# Side chains at the interface of a minibinder and a hemerythrin-like protein

The target is a hemerythrin-like domain-containing protein from Pseudomonadota: MAKFVWTDQLNVGIEVIDQQHRRIVEYINQLDDARSNSMSNDEIAWLLNDLVDYTISHFGFEESLQEEAKYPFLTSHKKVHELFTKRIAEFQKRTEQGEDVIKALNSLLVTWLFNHIKRDDTDYVDYVKAYLAQKQDFVERKRGLFARLFG

The starting design is a 70-residue minibinder: MSERERLLERLREMSAYLKKATPEEAKRVAAEAYALIAETDKLVPNTKKTEEEMYLIGSIRIDLYIASQQ

Folding the sequences together gives this model.
């Protein structure tokens, strides 16, 4: 019920962000399969810790990219990330205490990630694409000059 | 100074270098930059990183990503 199947409509159009979202989906599905794979409680806790660590890294990268792109609603986007991180940390703590939270956590992760991609991440994409295009144009002008000087 | 402080200084230097680097220069240091990030990740979990550490790592990854698209 909570298995996440990736579809192309989830791509926001920034390759590195799309790859990071796919990696989070992989973690979600690994967590969903944990009991059928005979994972111990300790292994499940480590998998959850890896998921949390990766998700925080992903949020940091998004926020840095938004800051560089001068996305005007960066503060609000950080709050969305903060709230999710706090909710996941609560599940992480319950798992460390021996509670089996996998089904509830997986349902939360699937629902939140889908809504995050479709609602929150689409708001900044145009800003980031403009920033990356500006950076690529600047780099191409420098490379073209070098080619002419050495060509 | 501590290992963490040495890594932070290296992160600052790498970030500053990459801000001005050409794609070719960025590619030449990419392995060193990713190794620095990996060292930092081993020493400090992301839940314990400061805002500066997270920003510098993000900035380095952004600049390496841009270079890889050239």
């Amino acid at each position: 019920m909570a298995k996440f199947v990736w579809t192309d409509q989830l791509n926001v159009g920034i390759e590195v962000i799309d790859q990071q979202h796919r990696r989070i989906v992989e973690y979600i599905n690994q967590l969903d399969d944990a009991r059928s794979n005979s994972m111990s409680n300790d292994e499940i806790a480590w998998l959850l810790n890896d998921l949390v660590d990766y998700t925080i890294s992903h949020f940091g990268f998004e926020e840095s990219l938004q800051e560089e792109a001068k996305y005007p609603f960066l503060t609000s986007h950080k709050k969305v990330h903060e709230l999710f991180t706090k909710r996941i940390a609560e599940f992480q703590k319950r798992t460390e205490q021996g509670e089996d939270v996998i089904k509830a956590l997986n349902s939360l992760l699937v629902t939140w990630l889908f809504n995050h991609i479709k609602r929150d991440d689409t708001d900044y994409v145009d800003y980031v694409k403009a920033y990356l295009a500006q950076k690529q144009d600047f780099v191409e002008r420098k490379r073209g000059l070098f080619a002419r000087l050495f060509g | 100074m501590s290992e963490r402080e040495r890594l932070l200084e290296r992160l600052r230097e790498m970030s500053a270098y990459l801000k001005k680097a050409t794609p070719e220069e960025a590619k030449r240091v990419a392995a060193e930059a990713y190794a620095l990030i990996a060292e930092t990740d081993k020493l400090v979990p992301n839940t314990k990183k400061t805002e500066e550490e997270m920003y510098l790592i993000g900035s380095i990854r952004i600049d390496l990503y841009i270079a890889s698209q050239q």

The site lies on the target's helices. Nonpolar target residues such as V16, I56, F61, L65, L132 and V139 sit among polar and charged ones such as D53, S57, S64, E68 and K135. The binder meets this surface mainly with its third helix and the loop leading into it.

Every structure and binding effect here comes from computer models of the interface, and none is measured. Each mutant is built on the best design so far and compared with it, and its replacements carry forward only if it improves on that design.

## I62L/Q69Y

Binder I62, in helix 3, rests against target F61, S64 and L65, while Q69 only grazes target E15 and Q136. The pair of replacements is predicted to weaken binding. The mutant has no reliable modelled placement, so its contacts are unknown. Leucine branches farther from the backbone than isoleucine and may fit less well, but the tyrosine could also be responsible.

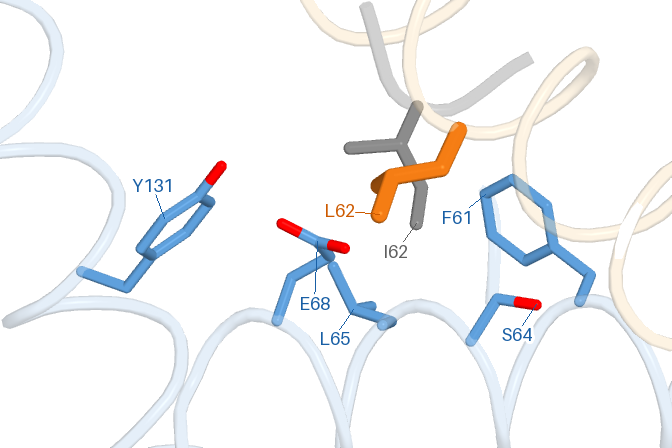
Binder I62L near target F61, S64 and L65, with the old side chain in gray, the new one in orange and target residues in blue. Throughout, dashed lines are the polar contacts of just the one model drawn; the text goes by what most predictions agree on, which may be fewer bonds.

## I66V

One turn along helix 3, binder I66 lies against target L132 and K135. Shortening it to valine leaves predicted binding about the same. V66 keeps K135 but loses L132, and binder D63 gains a salt bridge with K135. The loss and gain may cancel, and the design keeps I66.

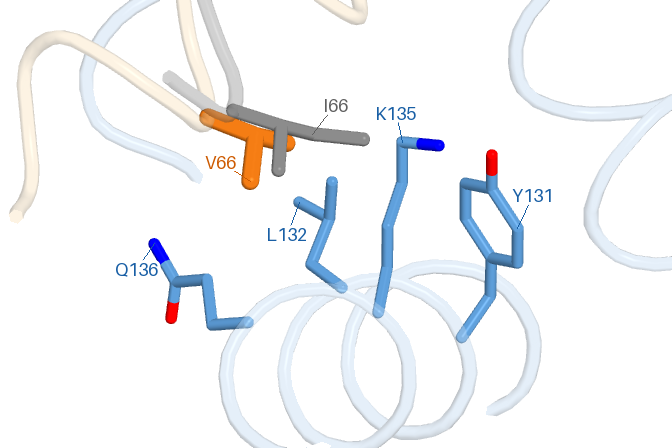
Binder I66V beside target Y131, L132, K135 and Q136.

## K19R

Binder K19, in helix 1, forms a salt bridge with target E68. Arginine here is computed to be neutral. It preserves the bridge while also coming close to the like charge of target K135, so it offers no evident advantage.

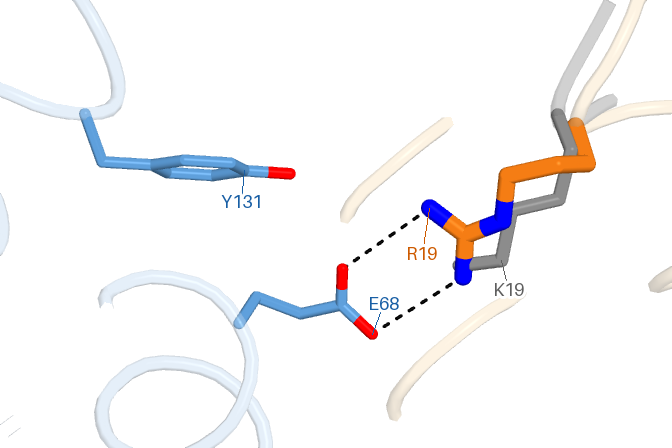
Binder K19R with target E68 and Y131.

## E24M/I62L

Binder E24, in helix 2, lightly brushes target R143, and I62 sits on target F61, S64 and L65. This mutant is computed to be unfavorable, and its position on the target is uncertain. Its overlap with I62L/Q69Y casts suspicion on L62, although neither mutant tests that leucine alone.

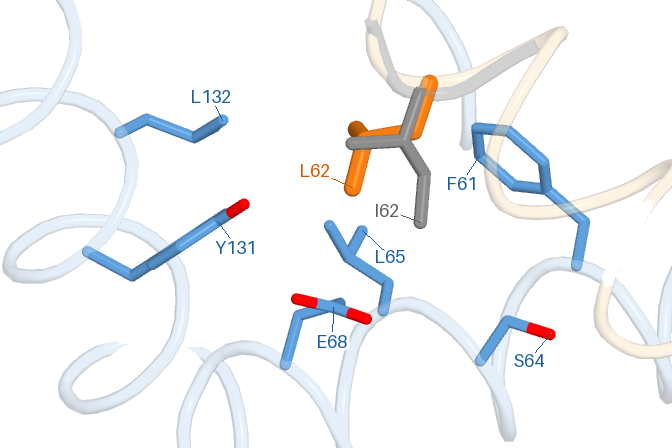
Binder I62L near target F61, S64 and L65, with the mutant laid onto the earlier design's pose.

## P45K/R61V

Binder P45 is a loop residue at the fringe of target D53. Binder R61, in helix 3, hydrogen-bonds to target S57 and lies against target F61. Replacing both is predicted to weaken binding, and no dependable complex emerges. Valine cannot make arginine's side-chain hydrogen bond, and removing proline may loosen the loop; either could matter.

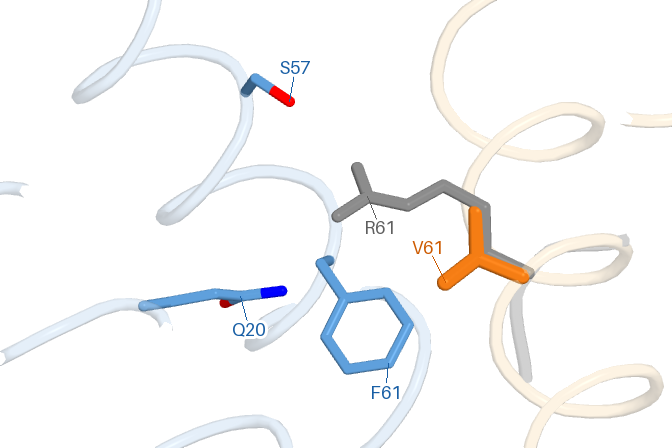
Binder R61V near target Q20, S57 and F61, overlaid on the earlier design's pose.

## G58F

Binder G58, in helix 3, makes only glancing contact with target F61 and S64. Phenylalanine is computed to be unfavorable here, with no trustworthy binding arrangement. A plausible reason is that the helices approach too closely at this point to admit a large ring.

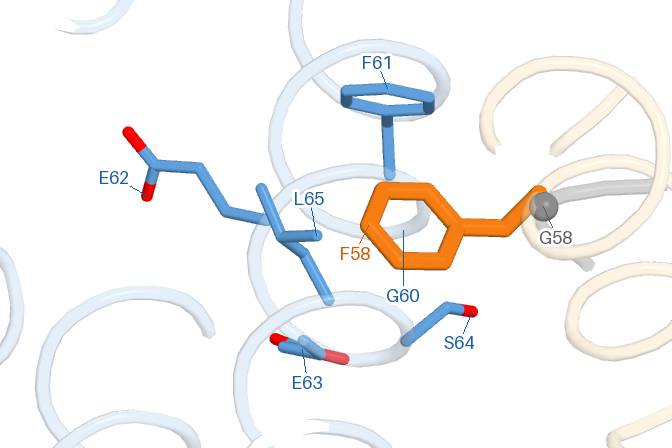
Binder G58F near target G60, F61 and S64, superimposed on the earlier design's pose.

## R61P/I62A

These neighboring binder residues together cover target S57, F61, S64 and L65. The double replacement is predicted to weaken binding, and the model cannot place the mutant with confidence. Proline tends to disrupt a helix and alanine removes most of a nonpolar side chain, so both are plausible causes.

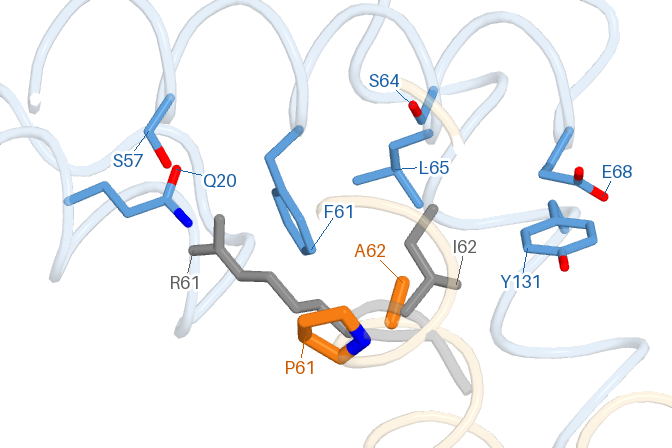
Binder R61P/I62A near target S57, F61, S64 and L65, shown on the earlier design's pose.

## E24R/Y65N

Binder E24 sits at the edge of target R143, and Y65, in helix 3, leans on target V16. The combination is computed to be unfavorable and yields no convincing pose. Arginine might repel R143, while asparagine gives up the ring that covers V16, but these effects cannot be separated.

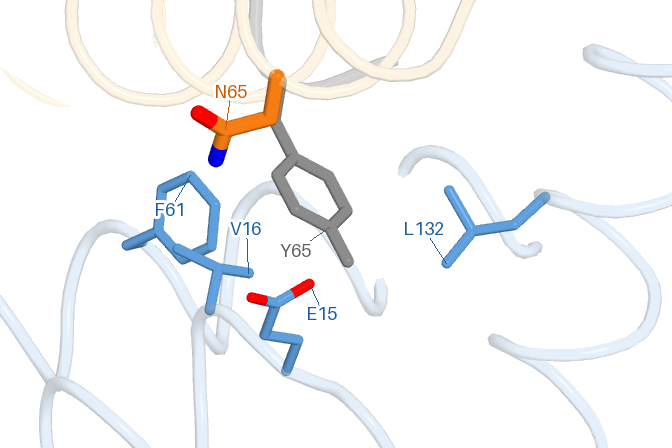
Binder Y65N near target E15, V16, F61 and L132, laid onto the earlier design's pose.

## M54R

Binder M54, early in helix 3, makes a nonpolar contact with target I56. With arginine, predicted binding is essentially unchanged. R54 only skims target I56 and S64, while binder E51 picks up a salt bridge with target K78, perhaps compensating. The design keeps M54.

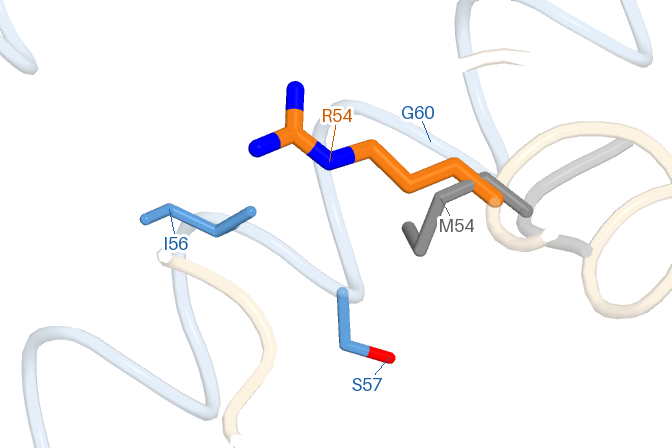
Binder M54R beside target I56, S57 and G60.

## Y55K/R61Y

Binder Y55, in helix 3, lies against target E67 and hydrogen-bonds to E68; R61 engages target S57 and F61. Together the replacements are predicted to weaken binding. The placement is too uncertain to read contacts from. Lysine might seem suited to the nearby glutamates, but any benefit could be hidden by the loss of R61.

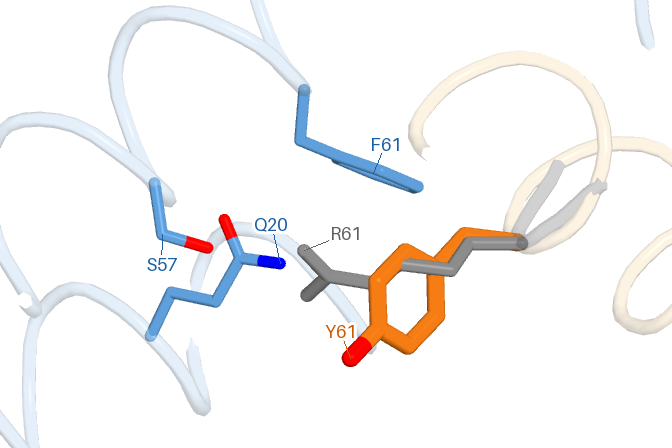
Binder R61Y near target Q20, S57 and F61, overlaid on the earlier design's pose.

## D63Y

Binder D63, in helix 3, has no persistent contact with the target. Tyrosine at this position is predicted to strengthen binding greatly, and the mutant becomes the best design so far.

Y63 lies against target E68 and hydrogen-bonds to it. Elsewhere, binder Y55 gains contact with target S64, including a backbone hydrogen bond, and binder I66 reaches target Y131. The likely explanation is that a negative charge near an acidic target residue gives way to a ring that both covers surface and offers a hydroxyl.

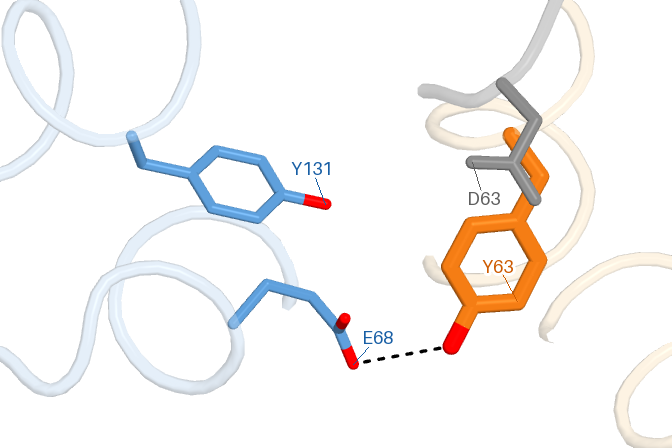
Binder D63Y with target E68 and Y131.

## E51K/I62M

Binder E51, in helix 3, makes no steady contact in this design, while I62 still occupies the target's F61, S64 and L65 patch. This mutant is computed to be strongly unfavorable.

K51 forms a salt bridge with target E82, and M62 retains the patch and extends to E68. Binder S59 gains a backbone hydrogen bond with target S64 and binder Y65 reaches target F61, while binder T47 loses target I56. These mostly added contacts do not explain the outcome, and neither replacement can be singled out.

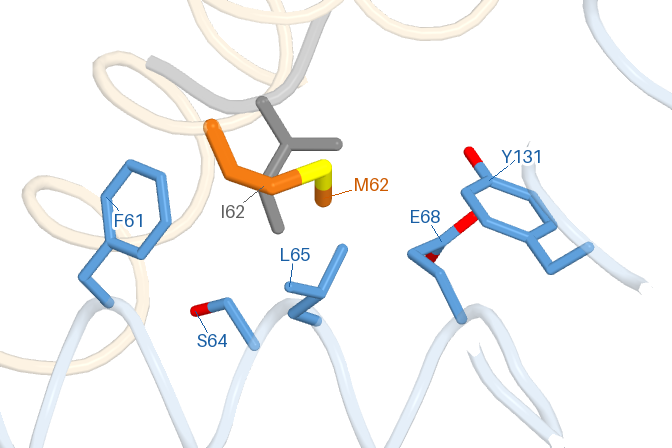
Binder I62M among target F61, S64, L65, E68 and Y131.

## I62V/I66V

Binder I62 contacts target F61, S64 and L65, and I66 now touches target Y131, L132 and K135. Trimming both to valine is predicted to strengthen binding, and both replacements carry forward.

V62 keeps the same partners, and V66 keeps Y131 and K135. Binder S59 gains a backbone hydrogen bond with target S64, and binder Y65 meets target F61. Binder Y55 loses its packing with S64 and its hydrogen bond to E68. Smaller branched side chains may let the helix settle more snugly, though this mutant does not divide the credit between them.

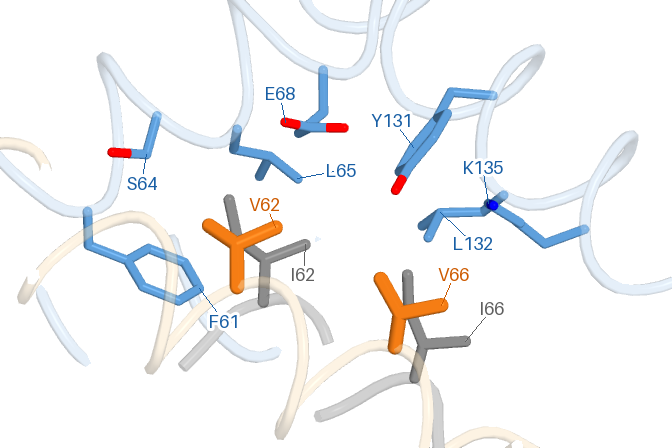
Binder I62V/I66V against target F61, S64, L65, Y131 and K135.

## Y55N

Binder Y55 now rests only on target E67. Asparagine is computed to be favorable, making this mutant the best design so far. N55 just brushes target S64, and no new interaction accounts for the gain. The ring may have become awkward to accommodate after the other changes along helix 3.

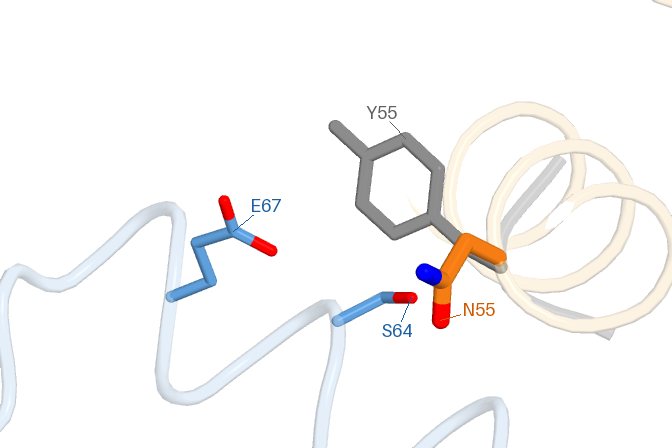
Binder Y55N beside target S64 and E67.

## R61T

Binder R61 still hydrogen-bonds to target S57 and lies along target F61. Threonine is predicted to weaken binding sharply. T61 keeps the F61 contact but loses S57, which binder N46 hydrogen-bonds to instead. Farther away, binder Q70 loses a backbone hydrogen bond with target R143, and binder K27 moves away from that like charge. Threonine is probably too short to do arginine's job.

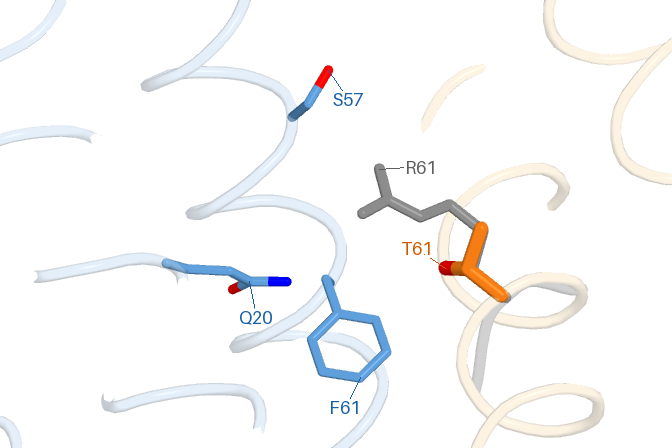
Binder R61T with target Q20, S57 and F61.

## R61Q

The same binder arginine, spanning target S57 and F61, now becomes glutamine. The replacement is computed to be highly unfavorable. Q61 also retains F61 without bonding to S57, and binder K27 and Q70 again lose their contacts with target R143. Since a longer polar side chain does not rescue the position, arginine's full reach or its charged tip probably matters.

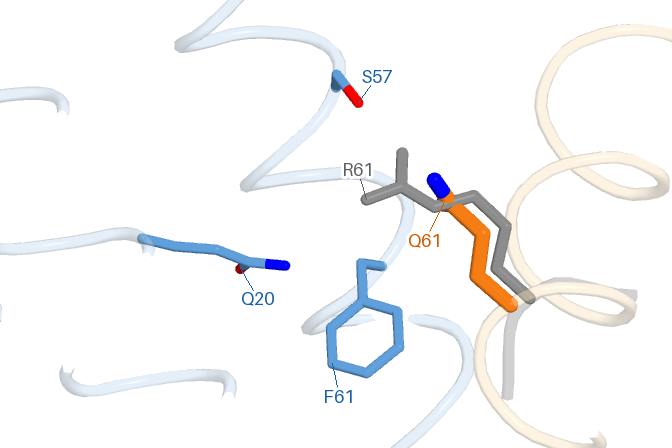
Binder R61Q with target Q20, S57 and F61.

## G58N/V66M

Binder G58 sits lightly against target G60, F61 and S64, and V66 contacts target Y131 and K135. Enlarging both is predicted to weaken binding.

N58 presses on G60 and F61, while M66 trades K135 for E68 and L132. Binder V62 and Y65 gain contacts, but binder M54 loses target I56, S59 loses its hydrogen bond with target S64, and K27 leaves target R143. Extra bulk at either position may shift the helix.

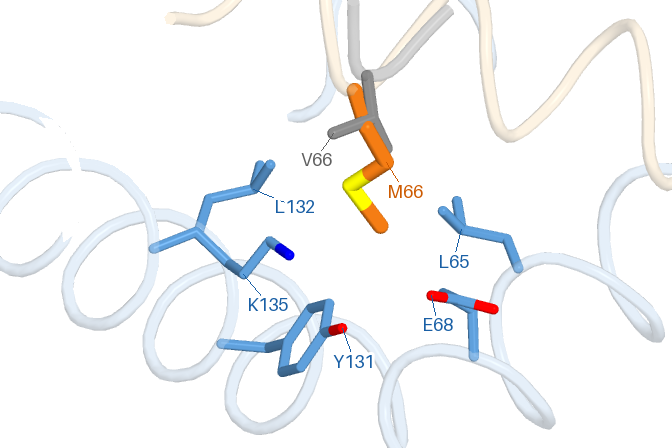
Binder V66M among target L65, E68, Y131, L132 and K135.

## V66I

Binder V66, against target Y131 and K135, returns to its starting identity. The reversal is computed to be unfavorable. I66 retains Y131 but loses K135. This isolates a benefit of valine in the current design, whereas the two residues were equivalent in the starting one. The preferred size probably depends on how neighboring side chains seat the helix.

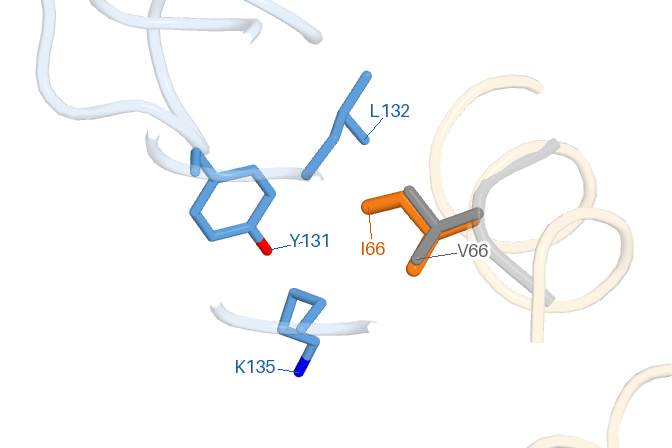
Binder V66I beside target Y131, L132 and K135.

## G58S

Binder G58 again starts with only faint contacts to target G60, F61 and S64. Serine makes no appreciable difference to predicted binding, so glycine stays. S58 rests on G60 and binder V66 gains target L132, while binder S59 and Y63 lose their hydrogen bonds with target S64 and E68, respectively. There seems to be room for a small side chain, and Y63's contribution may not depend on its hydrogen bond alone.

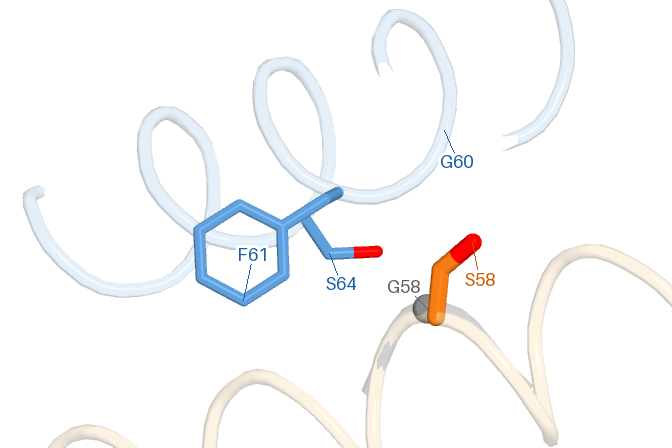
Binder G58S near target G60, F61 and S64.

## The resulting design

The best design overall carries Y55N/I62V/D63Y/I66V: MSERERLLERLREMSAYLKKATPEEAKRVAAEAYALIAETDKLVPNTKKTEEEMNLIGSIRVYLYVASQQ

It is predicted to bind far more strongly than the starting design, with a confidently modelled interface.

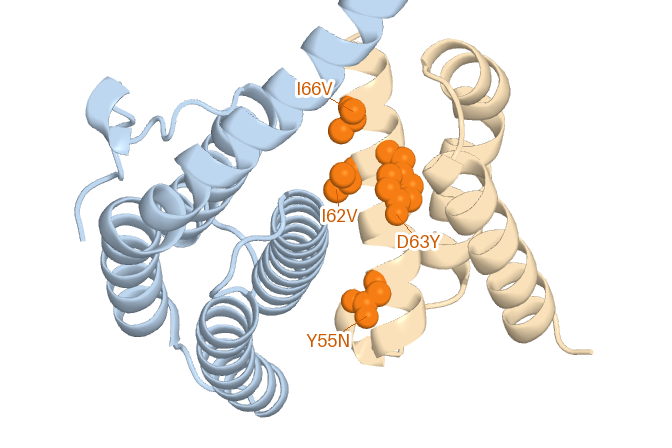
The whole final complex, with the target in pale blue, the binder in pale orange and side chains that differ from the start as orange spheres.

## What this target wants from a binder

The predictions favor an interface centered on binder helix 3. Position 61 calls for arginine, which reaches target S57 while lying against F61; threonine and glutamine both carry large predicted penalties. Position 63 favors tyrosine over aspartate beside target E68, the largest computed gain.

Compact, branched nonpolar residues suit position 62, against target F61, S64 and L65, and position 66, against target Y131 and K135. Valine's advantage is isolated only at 66, and only in the later design. Position 55 favors asparagine over tyrosine in that setting, and position 58 accepts glycine or serine.

Other binder residues support this core in the model, although their contributions are not tested individually. Y65 covers target V16, F61 and L132, N46 hydrogen-bonds to target D53, and P23 and Q70 meet target V139. E24 forms a salt bridge with target R143.

The predictions argue against replacing R61, keeping aspartate at 63 or putting a large ring at 58. Leucine, methionine or alanine at 62 and methionine at 66 also deserve caution, though each appears only alongside another replacement. Across this surface, the models favor side chains that fit the available space, and added contacts alone do not ensure stronger predicted binding.